The binder covers a patch of the type VI secretion system lipoprotein TssJ where aromatic and aliphatic side chains from helices and strands lie beside acidic residues and a loop bearing an arginine. The binder is a 117-residue nanobody, numbered sequentially rather than by an antibody scheme. All structures and binding effects here come from computation, not measurement.

Target: MSAFIPSRRNTLSALLCAAVLAVTGCSSTPDPTVVAATIQAEENLNPDATGRPSPLVIRVYELKALSSFKDADFFSLWDSDQQTLGADLVSREEMVLRPGDTNSVQRITKSDTRFIGVVAAYRDLERAVWRASMPVTPEKTTAMNVKLDDRSVTITGGVQ

Starting design: QLQLVESGGGLVQAGGSLRLSCTASGSYYRIGWFRQGPGKEREFVAYINVDSGSTYYADSVKGRFTISRDNAKNTLYLQMNSLKSEDTAVYYCAAVPLDSAGLERVWGKGTRVTVSS

This is the structural model for those sequences.
Amino acid sequence: MSAFIPSRRNTLSALLCAAVLAVTGCSSTPDPTVVAATIQAEENLNPDATGRPSPLVIRVYELKALSSFKDADFFSLWDSDQQTLGADLVSREEMVLRPGDTNSVQRITKSDTRFIGVVAAYRDLERAVWRASMPVTPEKTTAMNVKLDDRSVTITGGVQ
Amino acid sequence: QLQLVESGGGLVQAGGSLRLSCTASGSYYRIGWFRQGPGKEREFVAYINVDSGSTYYADSVKGRFTISRDNAKNTLYLQMNSLKSEDTAVYYCAAVPLDSAGLERVWGKGTRVTVSS
């Protein structure tokens, strides 16, 4: 819709209309990058020394790259994530899971997000697989299943 | 309500040793030491998982520091040997309460360690 051009319309109108149409015609909105996650905590989640299941805190990170996330030790990542992840960190979210919880979450990520990383603060850190990650495809929906069992977090899934 | 009191800080010469103590008034499943040097962010030093007895150390202190716990006294220790000027910091005890769902920690007030050359 070219609202028009005002009073100097013969030559100026043609140039302005072409410029306006070119700007509006060249602009495009990229499709959003979406993560659709199902987060499943098993009934035997995060057991104490007597084998009783217990709640578990997790953090979900949006990341540009994985190297800092994969190389960090647990406490560097958990206690100093901004410093440890540096420019790789896009955002984070924290949640508490109870044994048997299932949550479904859908998020539009930031445009520069390339990975989702999950960190789980298991009681038995020495034996736990407390970290998992998965790539995110820009401008697509990535479906993820995040499973937390007694001592392990895993992520499966892919582009829909 | 879990409370933590540190003690044992002081002035020590480089190469020397010092032992920090942290007495807890309650139950926790993870307890450890953190430190904050002048003009620096707080950093992890060492912890114990009460359930397993497992210990973990920051790379900067491995081989020099030993964390231990006296269960009967509900007291955590940090034995610091071969101290360096870089170890100068306020040392904090921190514990995750037994009923905590996460890593929400209770912190002590801290004890100052100064290592002089």

Each mutant is made from, and compared with, the working design: the best so far, initially the starting sequence. All changes are in the binder.

## Mutant 1

Tyr29Asp with Asp51Glu reduces predicted target engagement. Both original residues meet target Arg123, Tyr29 by packing and Asp51 through a salt bridge. The mutant cannot be placed reliably, but extra negative charge seems a poor substitute for that arrangement.

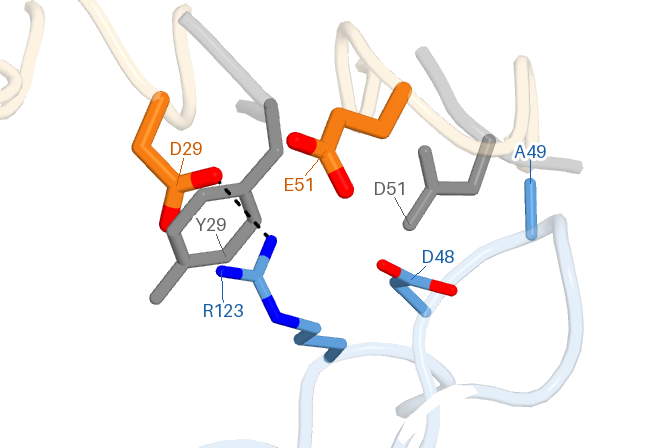
Asp51Glu and Tyr29Asp are shown with old side chains gray, new ones orange, and target Asp48, Ala49 and Arg123 blue. Each close-up shows one of several predicted models, with close polar atoms joined by dashes; the text follows the consensus of the predictions, so the two can differ.

## Mutant 2

For Asn49Arg with Glu104Gly, modelled binding is impaired. Binder Asn49 hydrogen-bonds to the backbone of target Arg123, while Glu104 has no stable contact. A long cation may fit badly beside that arginine, though the new geometry is uncertain.

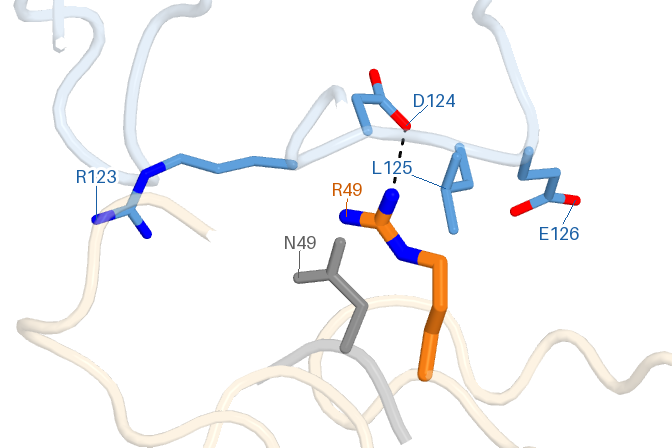
Asn49Arg is shown with target Arg123 through Glu126.

## Mutant 3

Arg30Phe with Tyr47Arg is expected to make a worse binder. Arg30 hydrogen-bonds to the backbone of target Tyr122, and Tyr47 rests on target Phe75 and Leu125. No dependable pose emerges; putting charge against those nonpolar residues is one plausible cost.

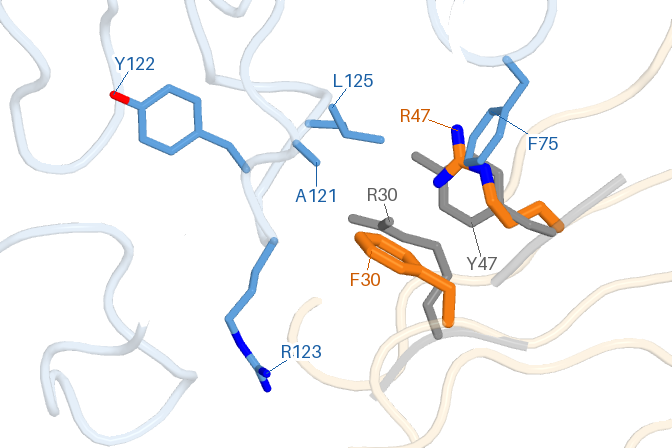
Arg30Phe and Tyr47Arg appear with target Phe75, Tyr122 and Leu125.

## Mutant 4

Tyr29Lys with Ser52Asp lowers predicted engagement. Lysine replaces a ring lying against target Arg123, and aspartate replaces a serine grazing target Glu126. Both could bring like charges together, although the mutant's contacts are unresolved.

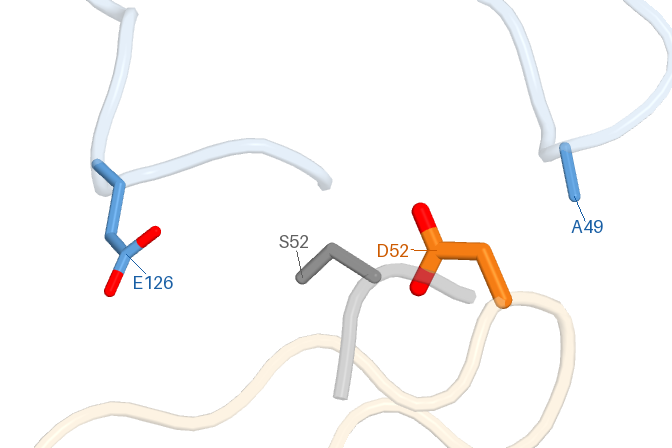
Ser52Asp is shown with target Ala49 and Glu126.

## Mutant 5

Arg30Lys with Leu103Asp impairs modelled binding. Binder Leu103 nestles among target Phe74, Trp78 and Ala121, where burying a carboxylate should be costly. Lysine might also lose Arg30's hydrogen bond, but there is no reliable structure to check.

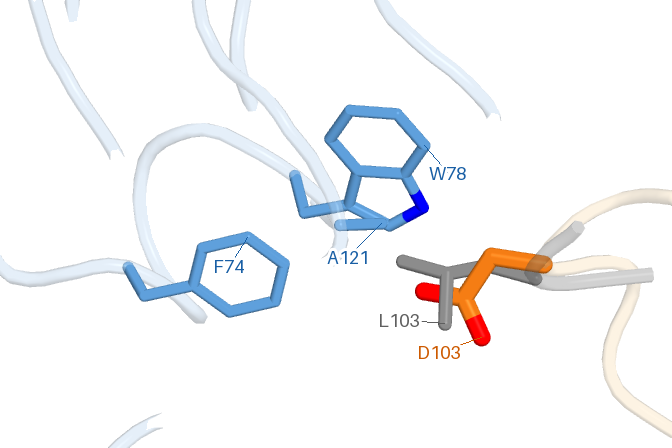
Leu103Asp appears with target Phe74, Trp78 and Ala121.

## Mutant 6

Arg30Tyr with Ala101Pro is predicted to be about neutral and is not kept. Tyr30 lies against target Phe75 and Leu125 and bonds to the backbone at Arg123 and Leu125 instead of Tyr122. Proline keeps alanine's contact with target Pro55. The pose shifts, with binder Tyr56 and Leu98 gaining hydrogen bonds while Asn49 and Asp51 lose contacts, so the effects may cancel.

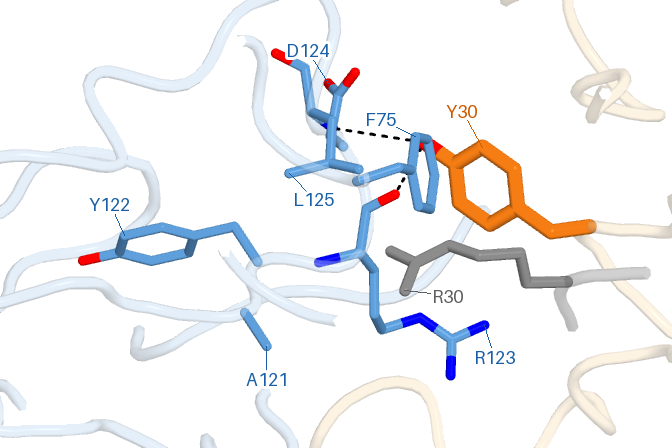
Arg30Tyr is shown with target Phe75 and Ala121 through Leu125.

## Mutant 7

Asp51Ile with Ser54Arg reduces computed engagement. Isoleucine cannot keep the salt bridge to target Arg123, and arginine may be too long for serine's hydrogen-bonding spot at target Glu126. The mutant's placement is uncertain.

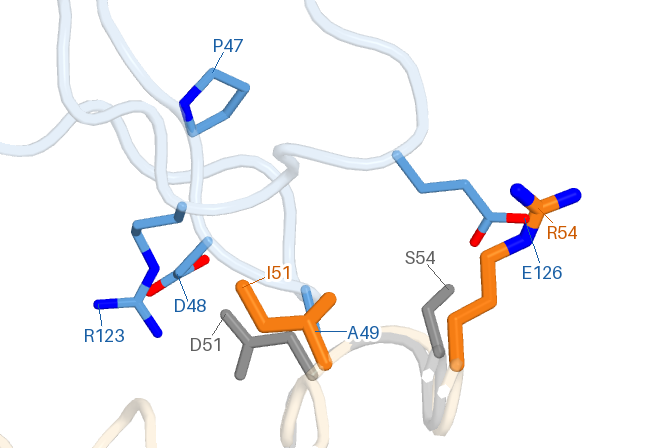
Asp51Ile and Ser54Arg are laid onto the working design's pose near target Ala49, Arg123 and Glu126.

## Mutant 8

With Tyr47Leu and Asp51Leu, modelled binding weakens. The changes remove a ring from beside target Phe75 and Leu125 and, again, the acid facing target Arg123. Without a trustworthy pose, the missing salt bridge is only a suspect.

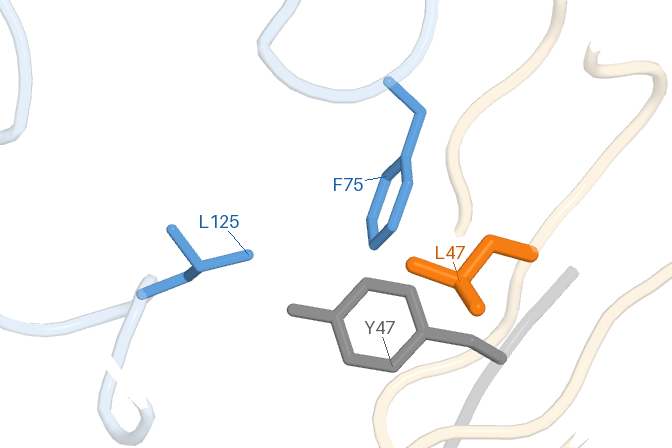
Tyr47Leu appears with target Phe75 and Leu125.

## Mutant 9

Ala101Ile with Leu103Phe gives a far better predicted binder, which becomes the working design. Ile101 keeps the contact with target Pro55 and reaches Val96, while Phe103 takes over leucine's place against target Phe74, Trp78 and Ala121. Larger nonpolar side chains probably fill this surface more fully, though neither can be credited alone.

Polar contacts also rearrange. Binder Arg30 gains a salt bridge to target Glu126, binder Asn49 moves its hydrogen bond there from Arg123, and binder Ser54 loses its own.

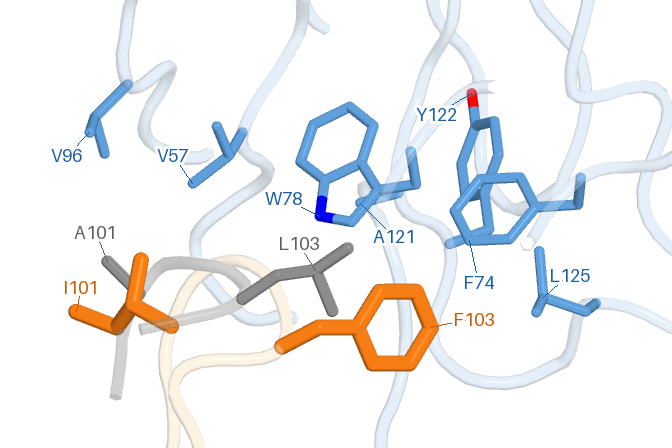
Leu103Phe and Ala101Ile are shown with target Val57, Phe74, Trp78, Val96 and Ala121.

## Mutant 10

Tyr29Gln with Gly102Ile sharply reduces predicted engagement. The backbone of Gly102 hydrogen-bonds to target Trp78, and a branched side chain could distort that approach. Glutamine also removes the ring against target Arg123. The new contacts cannot be assigned.

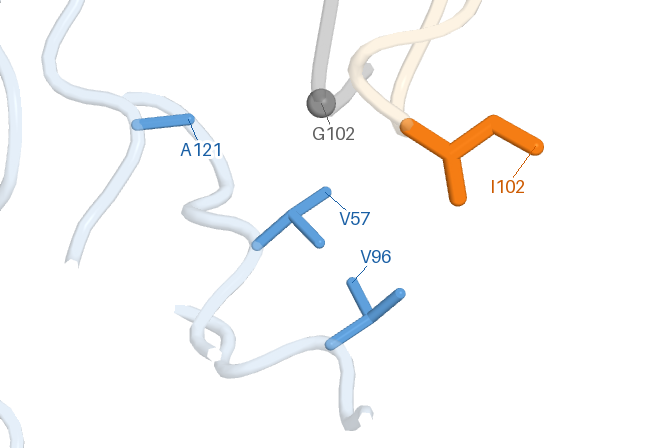
Gly102Ile appears with target Val57, Val96 and Ala121.

## Mutant 11

Asn49Ile with Arg105Met severely impairs modelled binding. Asn49 hydrogen-bonds to target Glu126, and Arg105 forms a salt bridge with target Asp79. No firm pose results, but nonpolar replacements would deprive each acid of a partner.

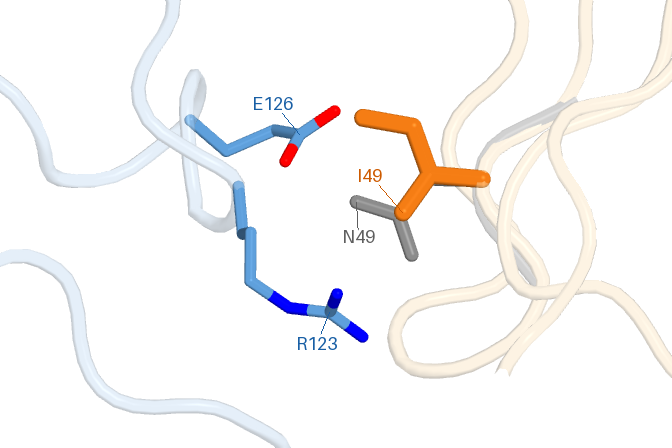
Asn49Ile is laid onto the working design's pose beside target Arg123 and Glu126.

## Mutant 12

Asn49Asp with Ser100Arg is expected to bind far worse. Aspartate replaces a hydrogen-bond donor to target Glu126, and arginine replaces a serine just brushing target Arg123. Repulsion is plausible at both sites, though the geometry is unresolved.

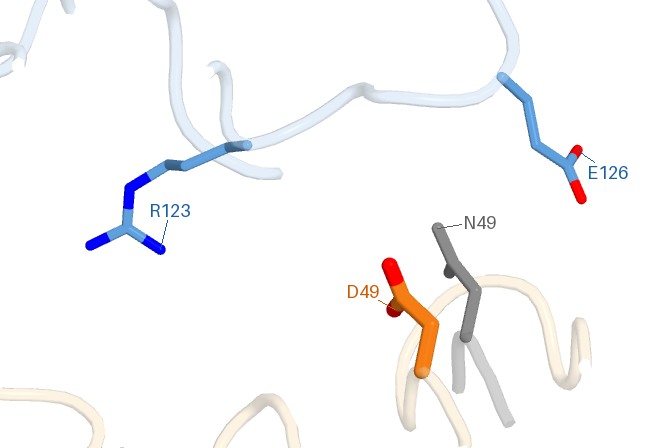
Asn49Asp is shown with target Arg123 and Glu126.

## Mutant 13

Arg30Met with Ser100Phe leaves predicted engagement comparable, so the working design stands. Met30 trades arginine's bonds to target Arg123 and Glu126 for packing against Phe75, perhaps an even exchange. Phe100, like serine, only skims target Arg123. Binder Ser54 replaces Asn49 in bonding to Glu126.

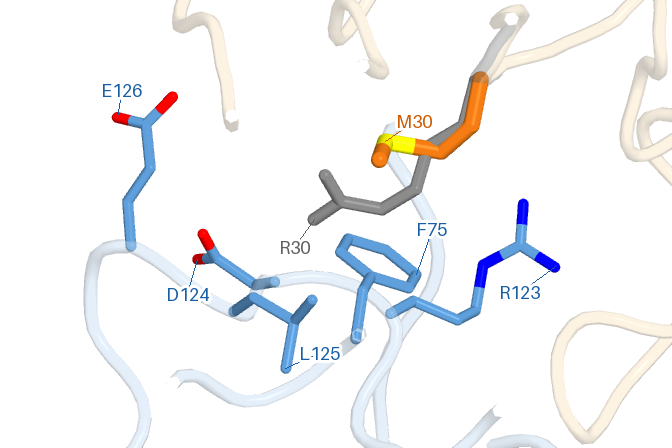
Arg30Met appears with target Phe75 and Arg123 through Glu126.

## Mutant 14

Arg30Tyr with Ser54Ala improves modelled binding, and both are carried forward. Tyr30 gives up the salt bridge to target Glu126 but covers Phe75 and Leu125, keeps a hydrogen bond to the Arg123 backbone and adds one to that of Leu125. Ala54 still touches target Glu126, and binder Phe103 gains contact with Phe75.

Tyrosine's ring and hydroxyl seem suited to this mixed site. Yet it brings no net gain in mutant 6, so the accompanying change or the surrounding sequence probably matters.

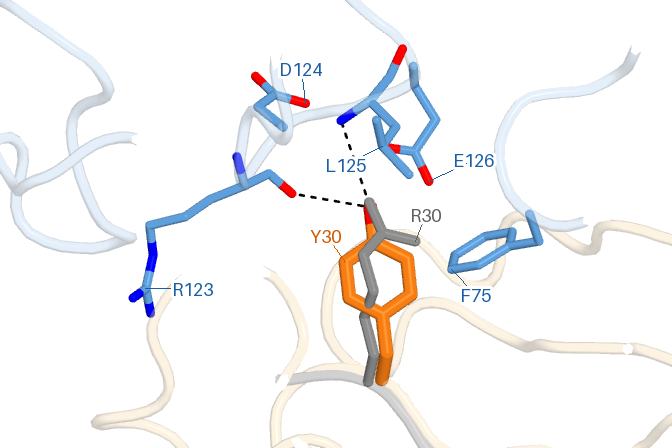
Arg30Tyr is shown with target Phe75, Arg123, Leu125 and Glu126.

## Mutant 15

Tyr29Trp with Tyr47Val yields a better predicted binder, and both are kept. Position 29 still lies against target Arg123 and position 47 against target Phe75, so the contacts do not explain the gain. A broader ring might stack better on the arginine.

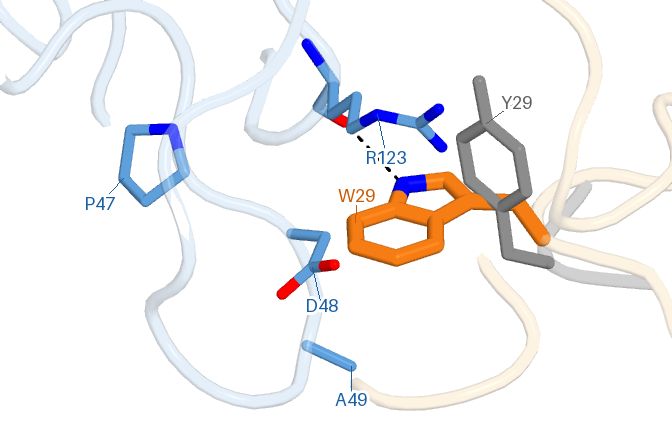
Tyr29Trp appears with target Pro47, Asp48, Ala49 and Arg123.

## Mutant 16

Val47Trp with Phe103Leu greatly reduces predicted engagement. Trp47 stays on target Phe75 and adds a hydrogen bond to Asp79. Leu103 touches target Trp78 but gives up phenylalanine's contacts with Phe75, Tyr122 and Leu125, and binder Tyr30 loses its bonds to the target backbone. Bulk at 47, poorer filling at 103, or both may unseat that tyrosine.

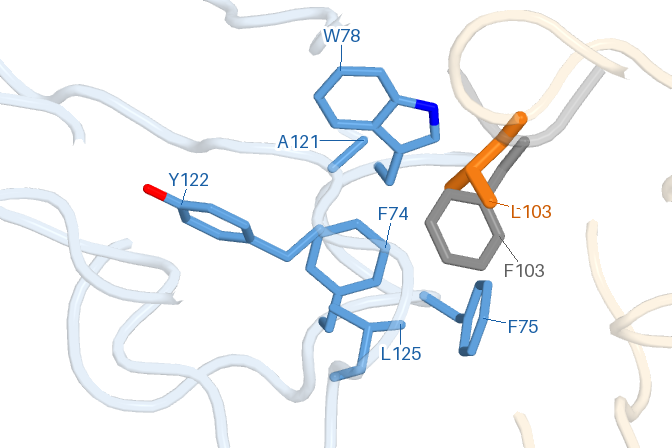
Phe103Leu is shown with target Phe74, Phe75, Trp78, Ala121, Tyr122 and Leu125.

## The design and its target

The best design overall is mutant 15, predicted to bind far better than the start, with a confidently modelled interface. It carries Tyr29Trp, Arg30Tyr, Tyr47Val, Ser54Ala, Ala101Ile and Leu103Phe.

Final design: QLQLVESGGGLVQAGGSLRLSCTASGSYWYIGWFRQGPGKEREFVAVINVDSGATYYADSVKGRFTISRDNAKNTLYLQMNSLKSEDTAVYYCAAVPLDSIGFERVWGKGTRVTVSS

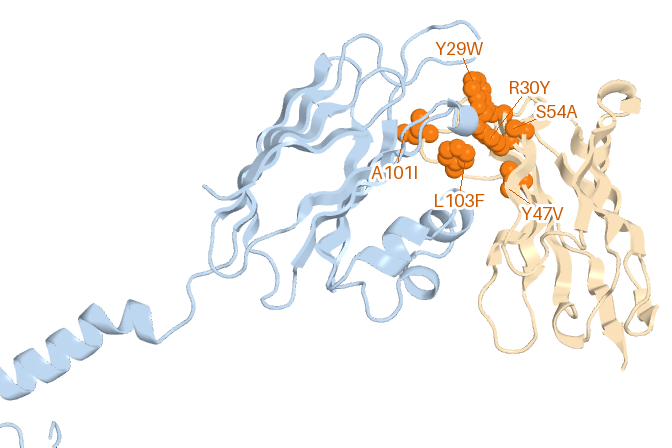
The whole complex shows the target in pale blue and the binder in pale orange, with side chains that differ from the start as orange spheres.

The predictions favor large nonpolar side chains on the hydrophobic patch: binder Ile101 against target Val57 and Val96, and binder Phe103 among target Phe74, Phe75, Ala121, Tyr122 and Leu125. They also favor an aromatic at 29 against target Arg123 and a tyrosine at 30 that both packs and bonds to the target backbone. A compact valine suffices at 47.

Around that core, they favor keeping binder Asn49 for target Glu126, Arg105 for target Asp79 and Gly102 for target Trp78. Binder Asp51 is also prudent to keep, although its salt bridge is not among the final contacts. They disfavor charge on the nonpolar patch, cations near target Arg123, acids near target Glu126, and nonpolar replacements for Asn49 and Arg105. Because every change comes paired with another, each single-position preference remains an inference.